The starting design is a 115-residue nanobody modelled against a DUF4406 domain-containing protein from Treponema peruense.

Target sequence: MIDYALAYLVERASEKRKKTVYISGQITGLDEGEYKALFNKAEDVLRQFGYEPVNPATLDETENTKNWSWHDYMKRDIKLICDCDYIYLLPNWRNSKGATFEYMIADALNIPCLNIQDVQEALG

Starting binder: QVQLVESGGGLVQAGGSLRLSCAASGFTFSTEPMAWYRQAPGKEREWVAAIGTDGSTAKYADSVKGRFTISRDNAKNTVYLQMNSLKPEDTAVYYCYVLDRRKYWGQGTQVTVSA

Here is the predicted structure of the unmutated complex.
Amino acid sequence: MIDYALAYLVERASEKRKKTVYISGQITGLDEGEYKALFNKAEDVLRQFGYEPVNPATLDETENTKNWSWHDYMKRDIKLICDCDYIYLLPNWRNSKGATFEYMIADALNIPCLNIQDVQEALG
Amino acid sequence: QVQLVESGGGLVQAGGSLRLSCAASGFTFSTEPMAWYRQAPGKEREWVAAIGTDGSTAKYADSVKGRFTISRDNAKNTVYLQMNSLKPEDTAVYYCYVLDRRKYWGQGTQVTVSA
Repeated sequence: MIDYALAYLVERASEKRKKTVYISGQITGLDEGEYKALFNKAEDVLRQFGYEPVNPATLDETENTKNWSWHDYMKRDIKLICDCDYIYLLPNWRNSKGATFEYMIADALNIPCLNIQDVQEALG
Repeated sequence: QVQLVESGGGLVQAGGSLRLSCAASGFTFSTEPMAWYRQAPGKEREWVAAIGTDGSTAKYADSVKGRFTISRDNAKNTVYLQMNSLKPEDTAVYYCYVLDRRKYWGQGTQVTVSA
């Protein structure tokens, strides 16, 4: 009986929640200031439209990642993608092995990609 | 299951106004941003305006800034495009758009602006 009430509350919350969007793009090959600016700009735009962005470039500030390999980051990021409603690809994504894998995983999981032109054109 | 139905198009003289409506169903309207696109004869479909989930953020193509206003009513599951100071170059089929797991388009409504 309690599980019916809980299921109803979860369903109601899910109907109203913001859509989550994983931000994917180049990190390797850019300095920290450069890639953080690109990811953070995308995050700000996505929030303005009412999405809930998932920005991997800033998660390192809240996690102990000093000893992480590239594979540790990929595992964390794949888990994040699996829980997101959409993926957003920064314009430089094709320059990144990690972002390319993220796109292929999202595509295989039927996680839609926000069209870069849709968001970029909306920004003007 | 997603349906977008545009209405409000028609023939109007240059300098006139029209208000387009898009009735949406088959998805949770209040959690998705919405947009308007248009397609003129012989041209590619182009973005016109977009609006965030709560209606507080709106963006416009340069060609329509100051003349067009996008709005939404989440209680009625409807998005609007108020078009003022219409020009012949605004002549096009206007489409409502949403991304809800895939791209969805309405059937379009024709707007024709006579000189």

Numbering is sequential along each chain and follows no antibody scheme. Both the structures and the effects of each change are computed, not measured.

In the binder's CDR1, T31 rests against target K16 and K19, E32 forms a salt bridge with target K19 and a hydrogen bond to Y86, and P33 lies on target F49 and Y51. CDR2 gathers around target F49: binder A50 and K59 touch it, T53 makes a backbone-to-backbone hydrogen bond with it, and T57 bonds to the backbone of neighbouring target Q48. In CDR3, Y97 meets target D118 and L99 meets target L114, while framework residues Y37 and W47 reach target D118 and E121, respectively. This design is the initial running best.

The first candidate carries R101K, which is predicted to strengthen binding. Arginine at this CDR3 position only grazes target Y86 and P112, and lysine does the same while keeping the positive charge. Elsewhere, binder T31 loses its contact with target K19. These contacts do not explain the gain, but R101K is carried forward.

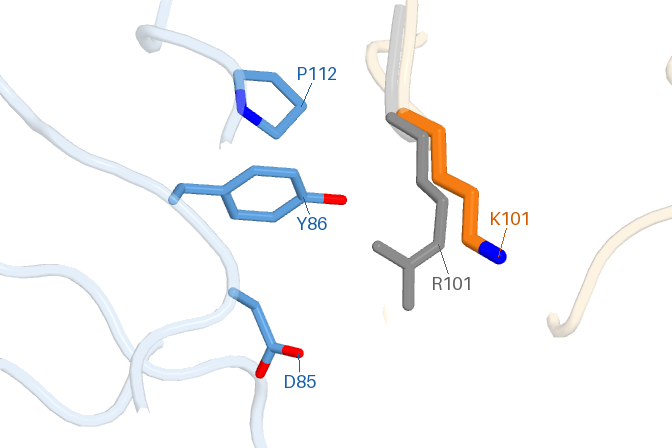
R101K near target D85, Y86 and P112, with the old side chain in gray, the new one in orange and target residues in blue. Each close-up shows one of several predicted models, with close polar atoms joined by dashes; the text counts only contacts that most of the models share.

L99Y gives what is expected to be a far poorer binder than the running best. The CDR3 leucine sits against target Y86 and L114, a largely nonpolar patch, whereas the tyrosine variant cannot be placed reliably on the target. A longer, rigid side chain with a polar tip probably fits this patch badly.

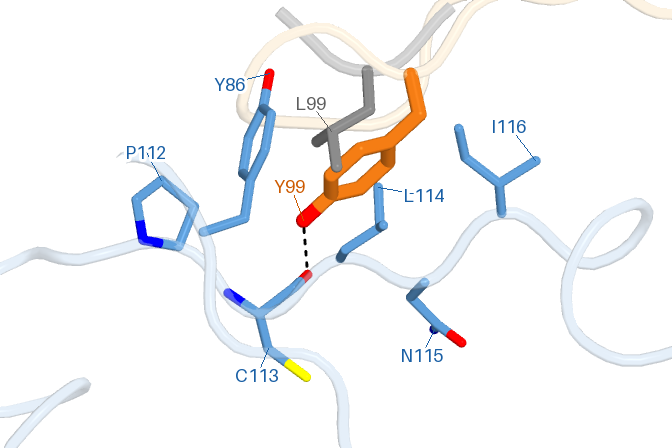
L99Y beside target Y86 and the stretch from P112 to I116.

When P33M is set against the running best, the predicted advantage goes to the variant. Methionine keeps this CDR1 position against target F49 and Y51 and adds a backbone hydrogen bond to Y51, while binder T31 regains target K19. Proline lacks a backbone NH, so replacing it may help by freeing the main chain to bond, and the flexible methionine should adapt well to aromatic rings. P33M joins the running best.

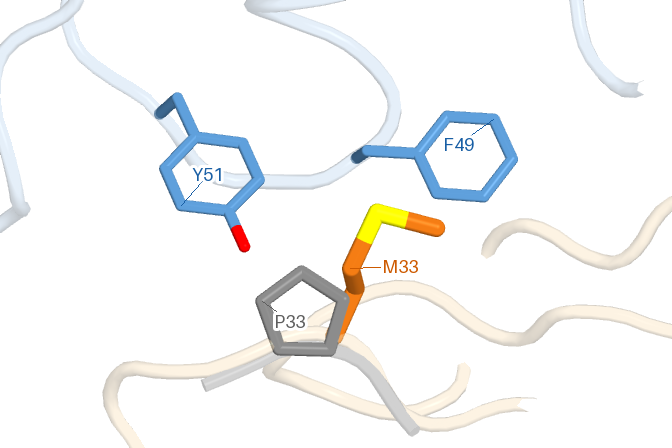
P33M with target F49 and Y51.

The expectation for K59T is that binding stays about the same. Lysine and threonine both lean on target F49 from CDR2, which suggests that this contact needs neither the length nor the charge of lysine. The change is not kept.

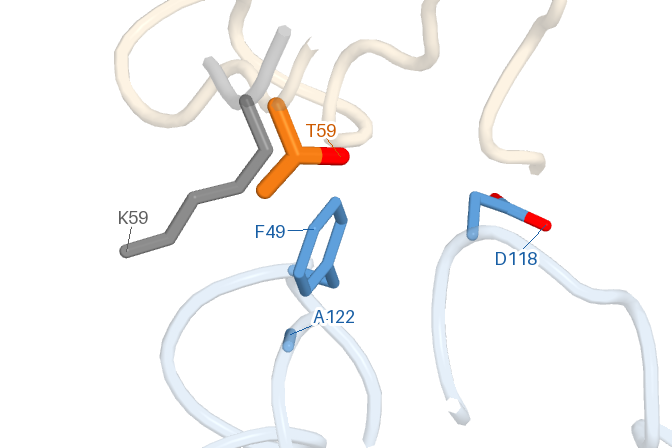
K59T with target F49, D118 and A122.

With T53D, the binder is predicted to be much poorer than the running best. Threonine pairs its backbone with that of target F49 and lies against G50; with aspartate, no dependable binding arrangement emerges. One possible cause is the cost of holding a charge so close to the target's main chain.

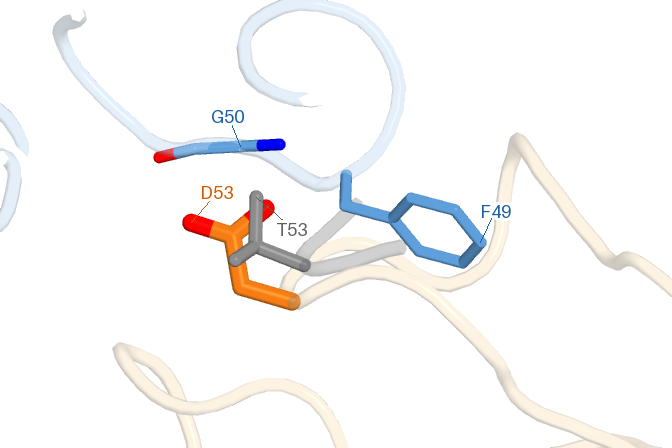
T53D beside target F49 and G50.

D100W against the running best is a computed tie. The CDR3 aspartate forms a salt bridge with target K19, whereas tryptophan merely brushes K19 and Y86. Binder T31 gains a hydrogen bond to that same lysine, which may offset the lost charge pair. The aspartate stays.

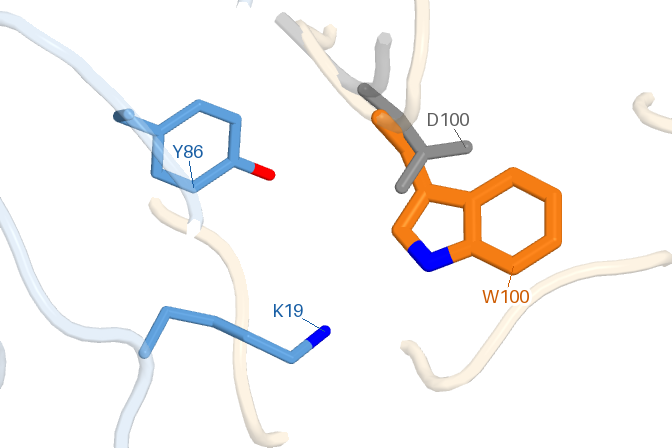
D100W with target K19 and Y86.

The combination M33W/T57S/L99F is predicted to weaken binding greatly. In the running best, M33 covers target F49 and Y51, T57 contacts target Q48 and F49, and L99 nestles against target Y86, P112 and L114 with a backbone hydrogen bond to Y86. The variant has no trustworthy placement. Two bulky rings may crowd sites that are already filled, but no single change can be blamed.

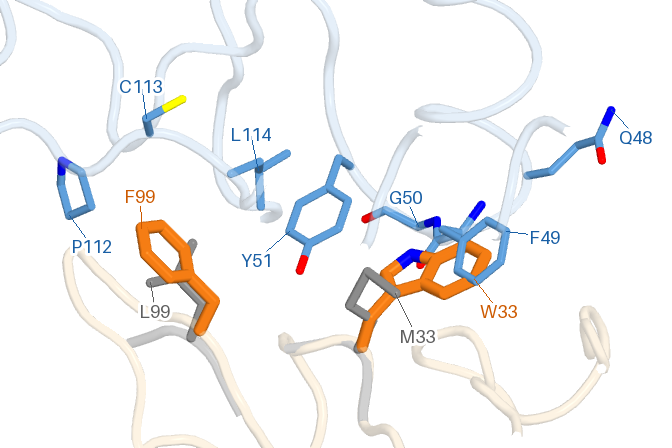
M33W and L99F, with the variant laid onto the earlier design's pose, near target F49, Y51, P112 and L114.

T53W yields a binder expected to fall far below the running best. The threonine's close approach to target F49 and G50 gives way to a complex whose geometry is uncertain. Since a small acid and a large aromatic both fare badly here, this backbone pairing may require a side chain that is both compact and neutral.

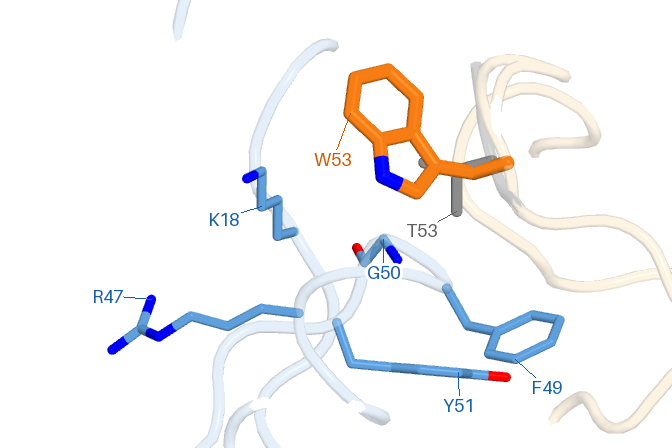
T53W among target K18, R47, F49, G50 and Y51.

Between D100I and the running best, predicted binding favors the running best. Isoleucine gives up the salt bridge to target K19 and only skims target Y86 and P112, and binder E32 stops packing against Y86. Unlike the tryptophan variant, this one gains no substitute bond to the lysine, which may explain the difference between them.

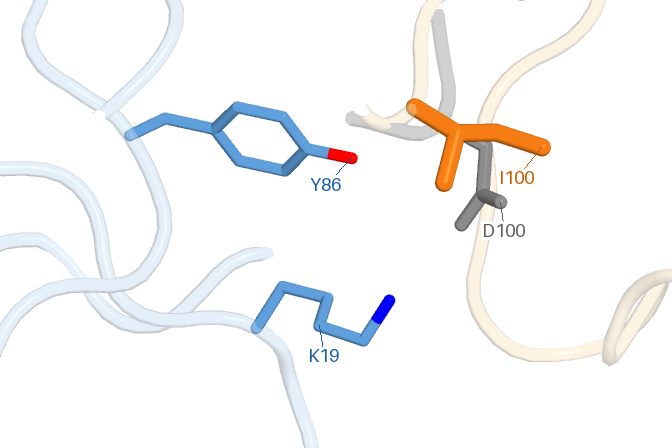
D100I with target K19 and Y86.

The prediction for E32Y/T53S/L99A is much weaker binding. Beforehand, binder E32 pairs with target K19 and hydrogen-bonds to Y51 and Y86, binder T53 holds the backbone of target F49, and binder L99 fills the patch around target L114. Afterward, the binder finds no convincing position. Trimming leucine to alanine could leave that patch uncovered, although the three effects cannot be separated.

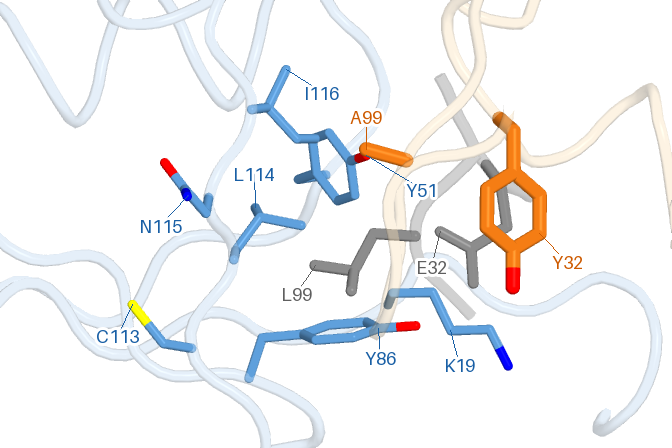
L99A and E32Y with target residues including K19, Y51, Y86 and L114.

G52F makes for a far poorer modelled binder than the running best. This CDR2 glycine has only a glancing contact with target F49, and the phenylalanine variant has no well-defined fit. Light contact need not mean spare room: a ring here may obstruct the backbone pairing next door, or the loop may depend on glycine's flexibility.

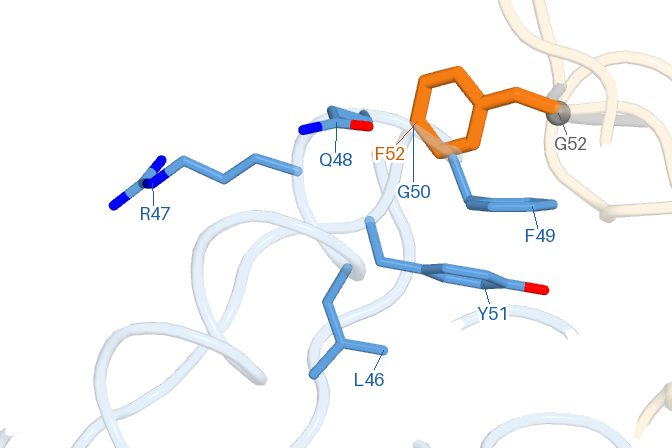
G52F, with the variant laid onto the earlier design's pose, beside target L46 through Y51.

K103H and the running best come out level in predicted binding. The CDR3 lysine has no consistent partner on the target, and histidine scarcely reaches target C113. The position appears peripheral, and lysine is retained.

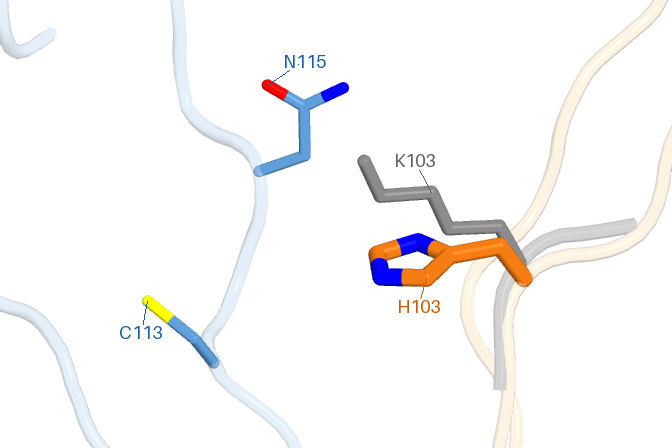
K103H near target C113 and N115.

E32Y/A50V/D100T is expected to strengthen binding. Tyrosine trades the glutamate's salt bridge and hydrogen bonds for packing against target K19 and Y86. Valine keeps alanine's contact with target F49 while offering more nonpolar surface, and threonine gives up the other salt bridge to target K19, lying just within reach of target Y86 and P112. The binder also shifts, bringing its W47 against target V119 and its T53 against target Y51.

Better packing may outweigh the two lost charge pairs, since exposed salt bridges compete with water and often contribute little. The gain belongs to the set, and all three changes are carried forward. E32Y was also part of a combination that fared very badly, a reminder that a group's result is no verdict on each member.

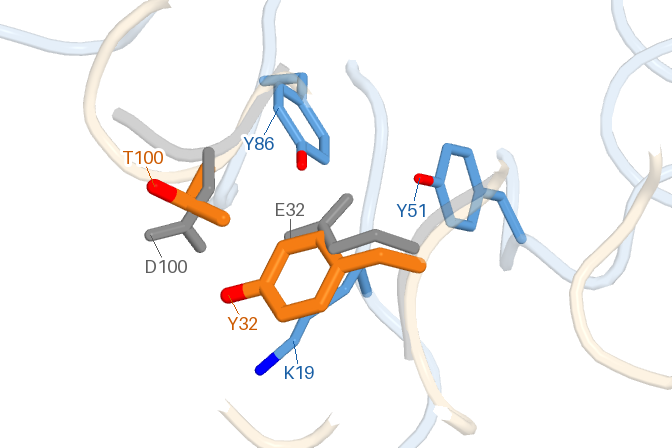
E32Y and D100T with target K19, Y51 and Y86.

With Y32N, the binder is predicted to be poorer than the new running best. Asparagine hydrogen-bonds to target Y86 but loses the ring's packing against K19 and Y86, and binder T53 parts from target Y51. In this setting, a broad contact surface seems worth more than the added polar bond.

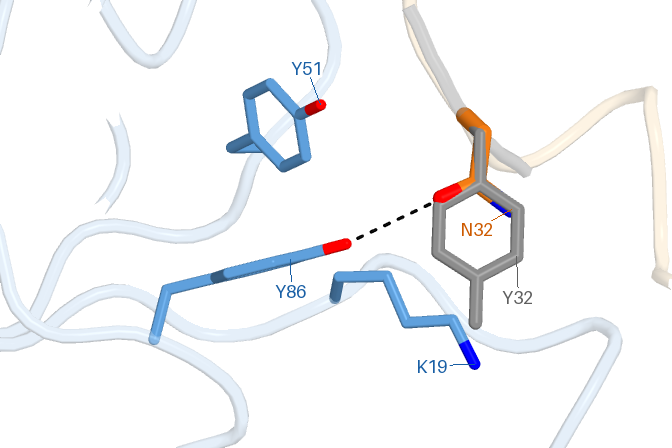
Y32N with target K19, Y51 and Y86.

In the comparison of Y32S with the running best, the computed advantage lies with the running best. Serine makes only faint contact with target Y51, in place of tyrosine's contacts with K19 and Y86. Binder W47 also loses target V119, and binder T53 loses target Y51. Together, the two small polar replacements suggest that the ring helps seat the wider interface, and tyrosine stays.

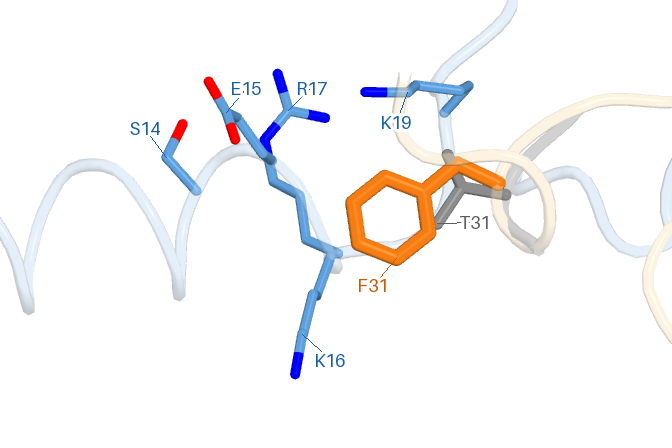
Y32S with target K19, Y51 and Y86.

T31F is predicted to weaken binding sharply. The CDR1 threonine rests on target K16, and with phenylalanine the binder's placement becomes unreliable. A large hydrophobic ring is probably a poor match for this highly charged stretch of the target.

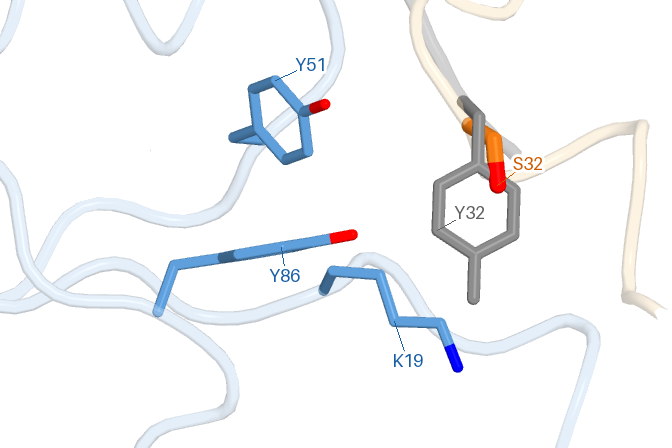
T31F, with the variant laid onto the earlier design's pose, near target E15, K16, R17 and K19.

T28Q gives a binder expected to be on par with the running best. Threonine at this CDR1 position touches target K16, while glutamine touches E15 instead. The binder shifts, and its W47 loses target V119. This polar edge seems to accept either neutral polar side chain, and the change is not adopted.

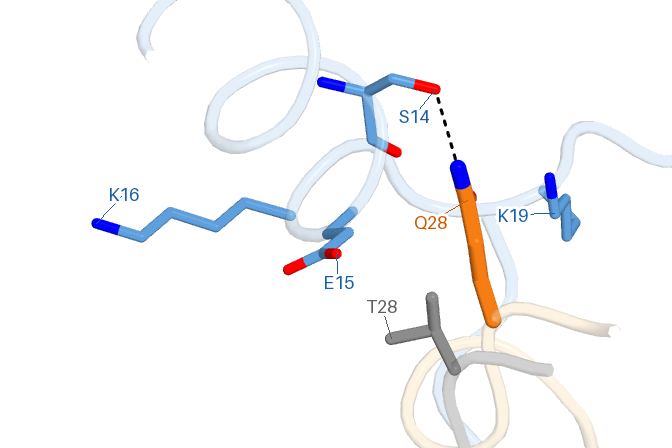
T28Q near target S14, E15, K16 and K19.

T57Y against the running best shows a large predicted advantage for the running best. Threonine hydrogen-bonds to the backbone of target Q48 and fits against Q48 and F49, but the tyrosine variant settles into no credible arrangement. Both residues have a hydroxyl, yet tyrosine holds it much farther out, probably too far to serve at such close range.

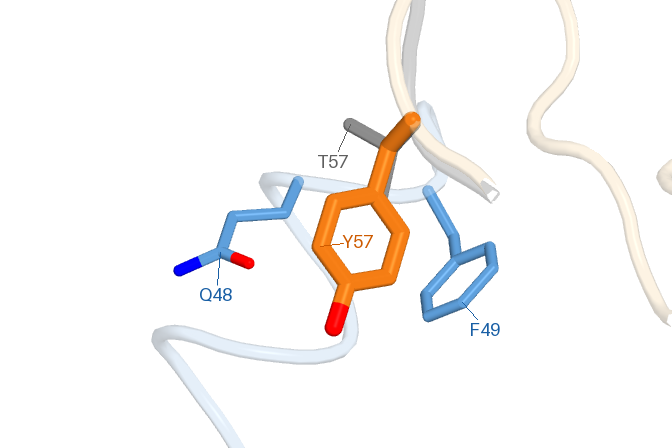
T57Y beside target Q48 and F49.

The best design overall carries E32Y/P33M/A50V/D100T/R101K. It is predicted to bind far better than the starting design, and its interface is modelled with confidence.

Final binder: QVQLVESGGGLVQAGGSLRLSCAASGFTFSTYMMAWYRQAPGKEREWVAVIGTDGSTAKYADSVKGRFTISRDNAKNTVYLQMNSLKPEDTAVYYCYVLTKRKYWGQGTQVTVSA

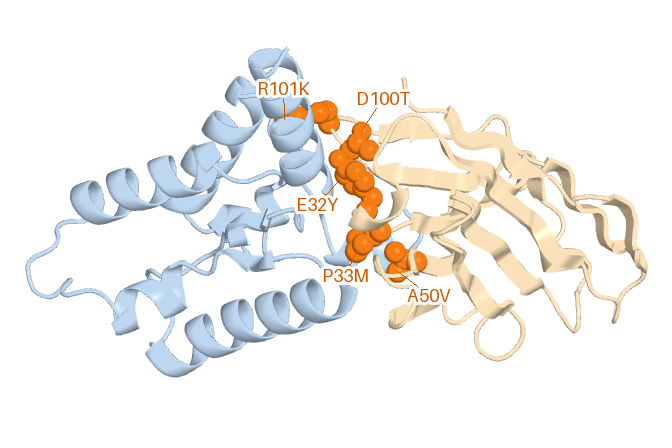
The whole final complex, with the target in pale blue, the binder in pale orange and side chains that differ from the start as orange spheres.

For this target, the predictions favor a binder that fits closely over two patches. At the first, target Q48 to Y51, they prefer flexible, nonpolar methionine to proline at binder position 33, along with a compact CDR2: glycine at 52, and threonines at 53 and 57 that hydrogen-bond to the target's backbone. Binder V50 also meets target F49, as does either lysine or threonine at 59.

At the second patch, target K19, Y86, P112 and L114, they favor a medium-sized aliphatic leucine at binder position 99 and, alongside V50 and T100, an aromatic tyrosine at 32. In that combination, salt bridges to target K19 are dispensable. Around the edges, binder T28 and T31 rest on target K16, framework Y37 covers target A122 and L123, and framework W47 covers target V119 and Q120. Lysine is preferred to arginine at binder position 101, for no evident structural reason.

The changes to avoid in the binder, on these predictions, are large aromatic rings at 31, 52, 53, 57 and 99, an acid at 53, and small polar replacements for the tyrosine at 32.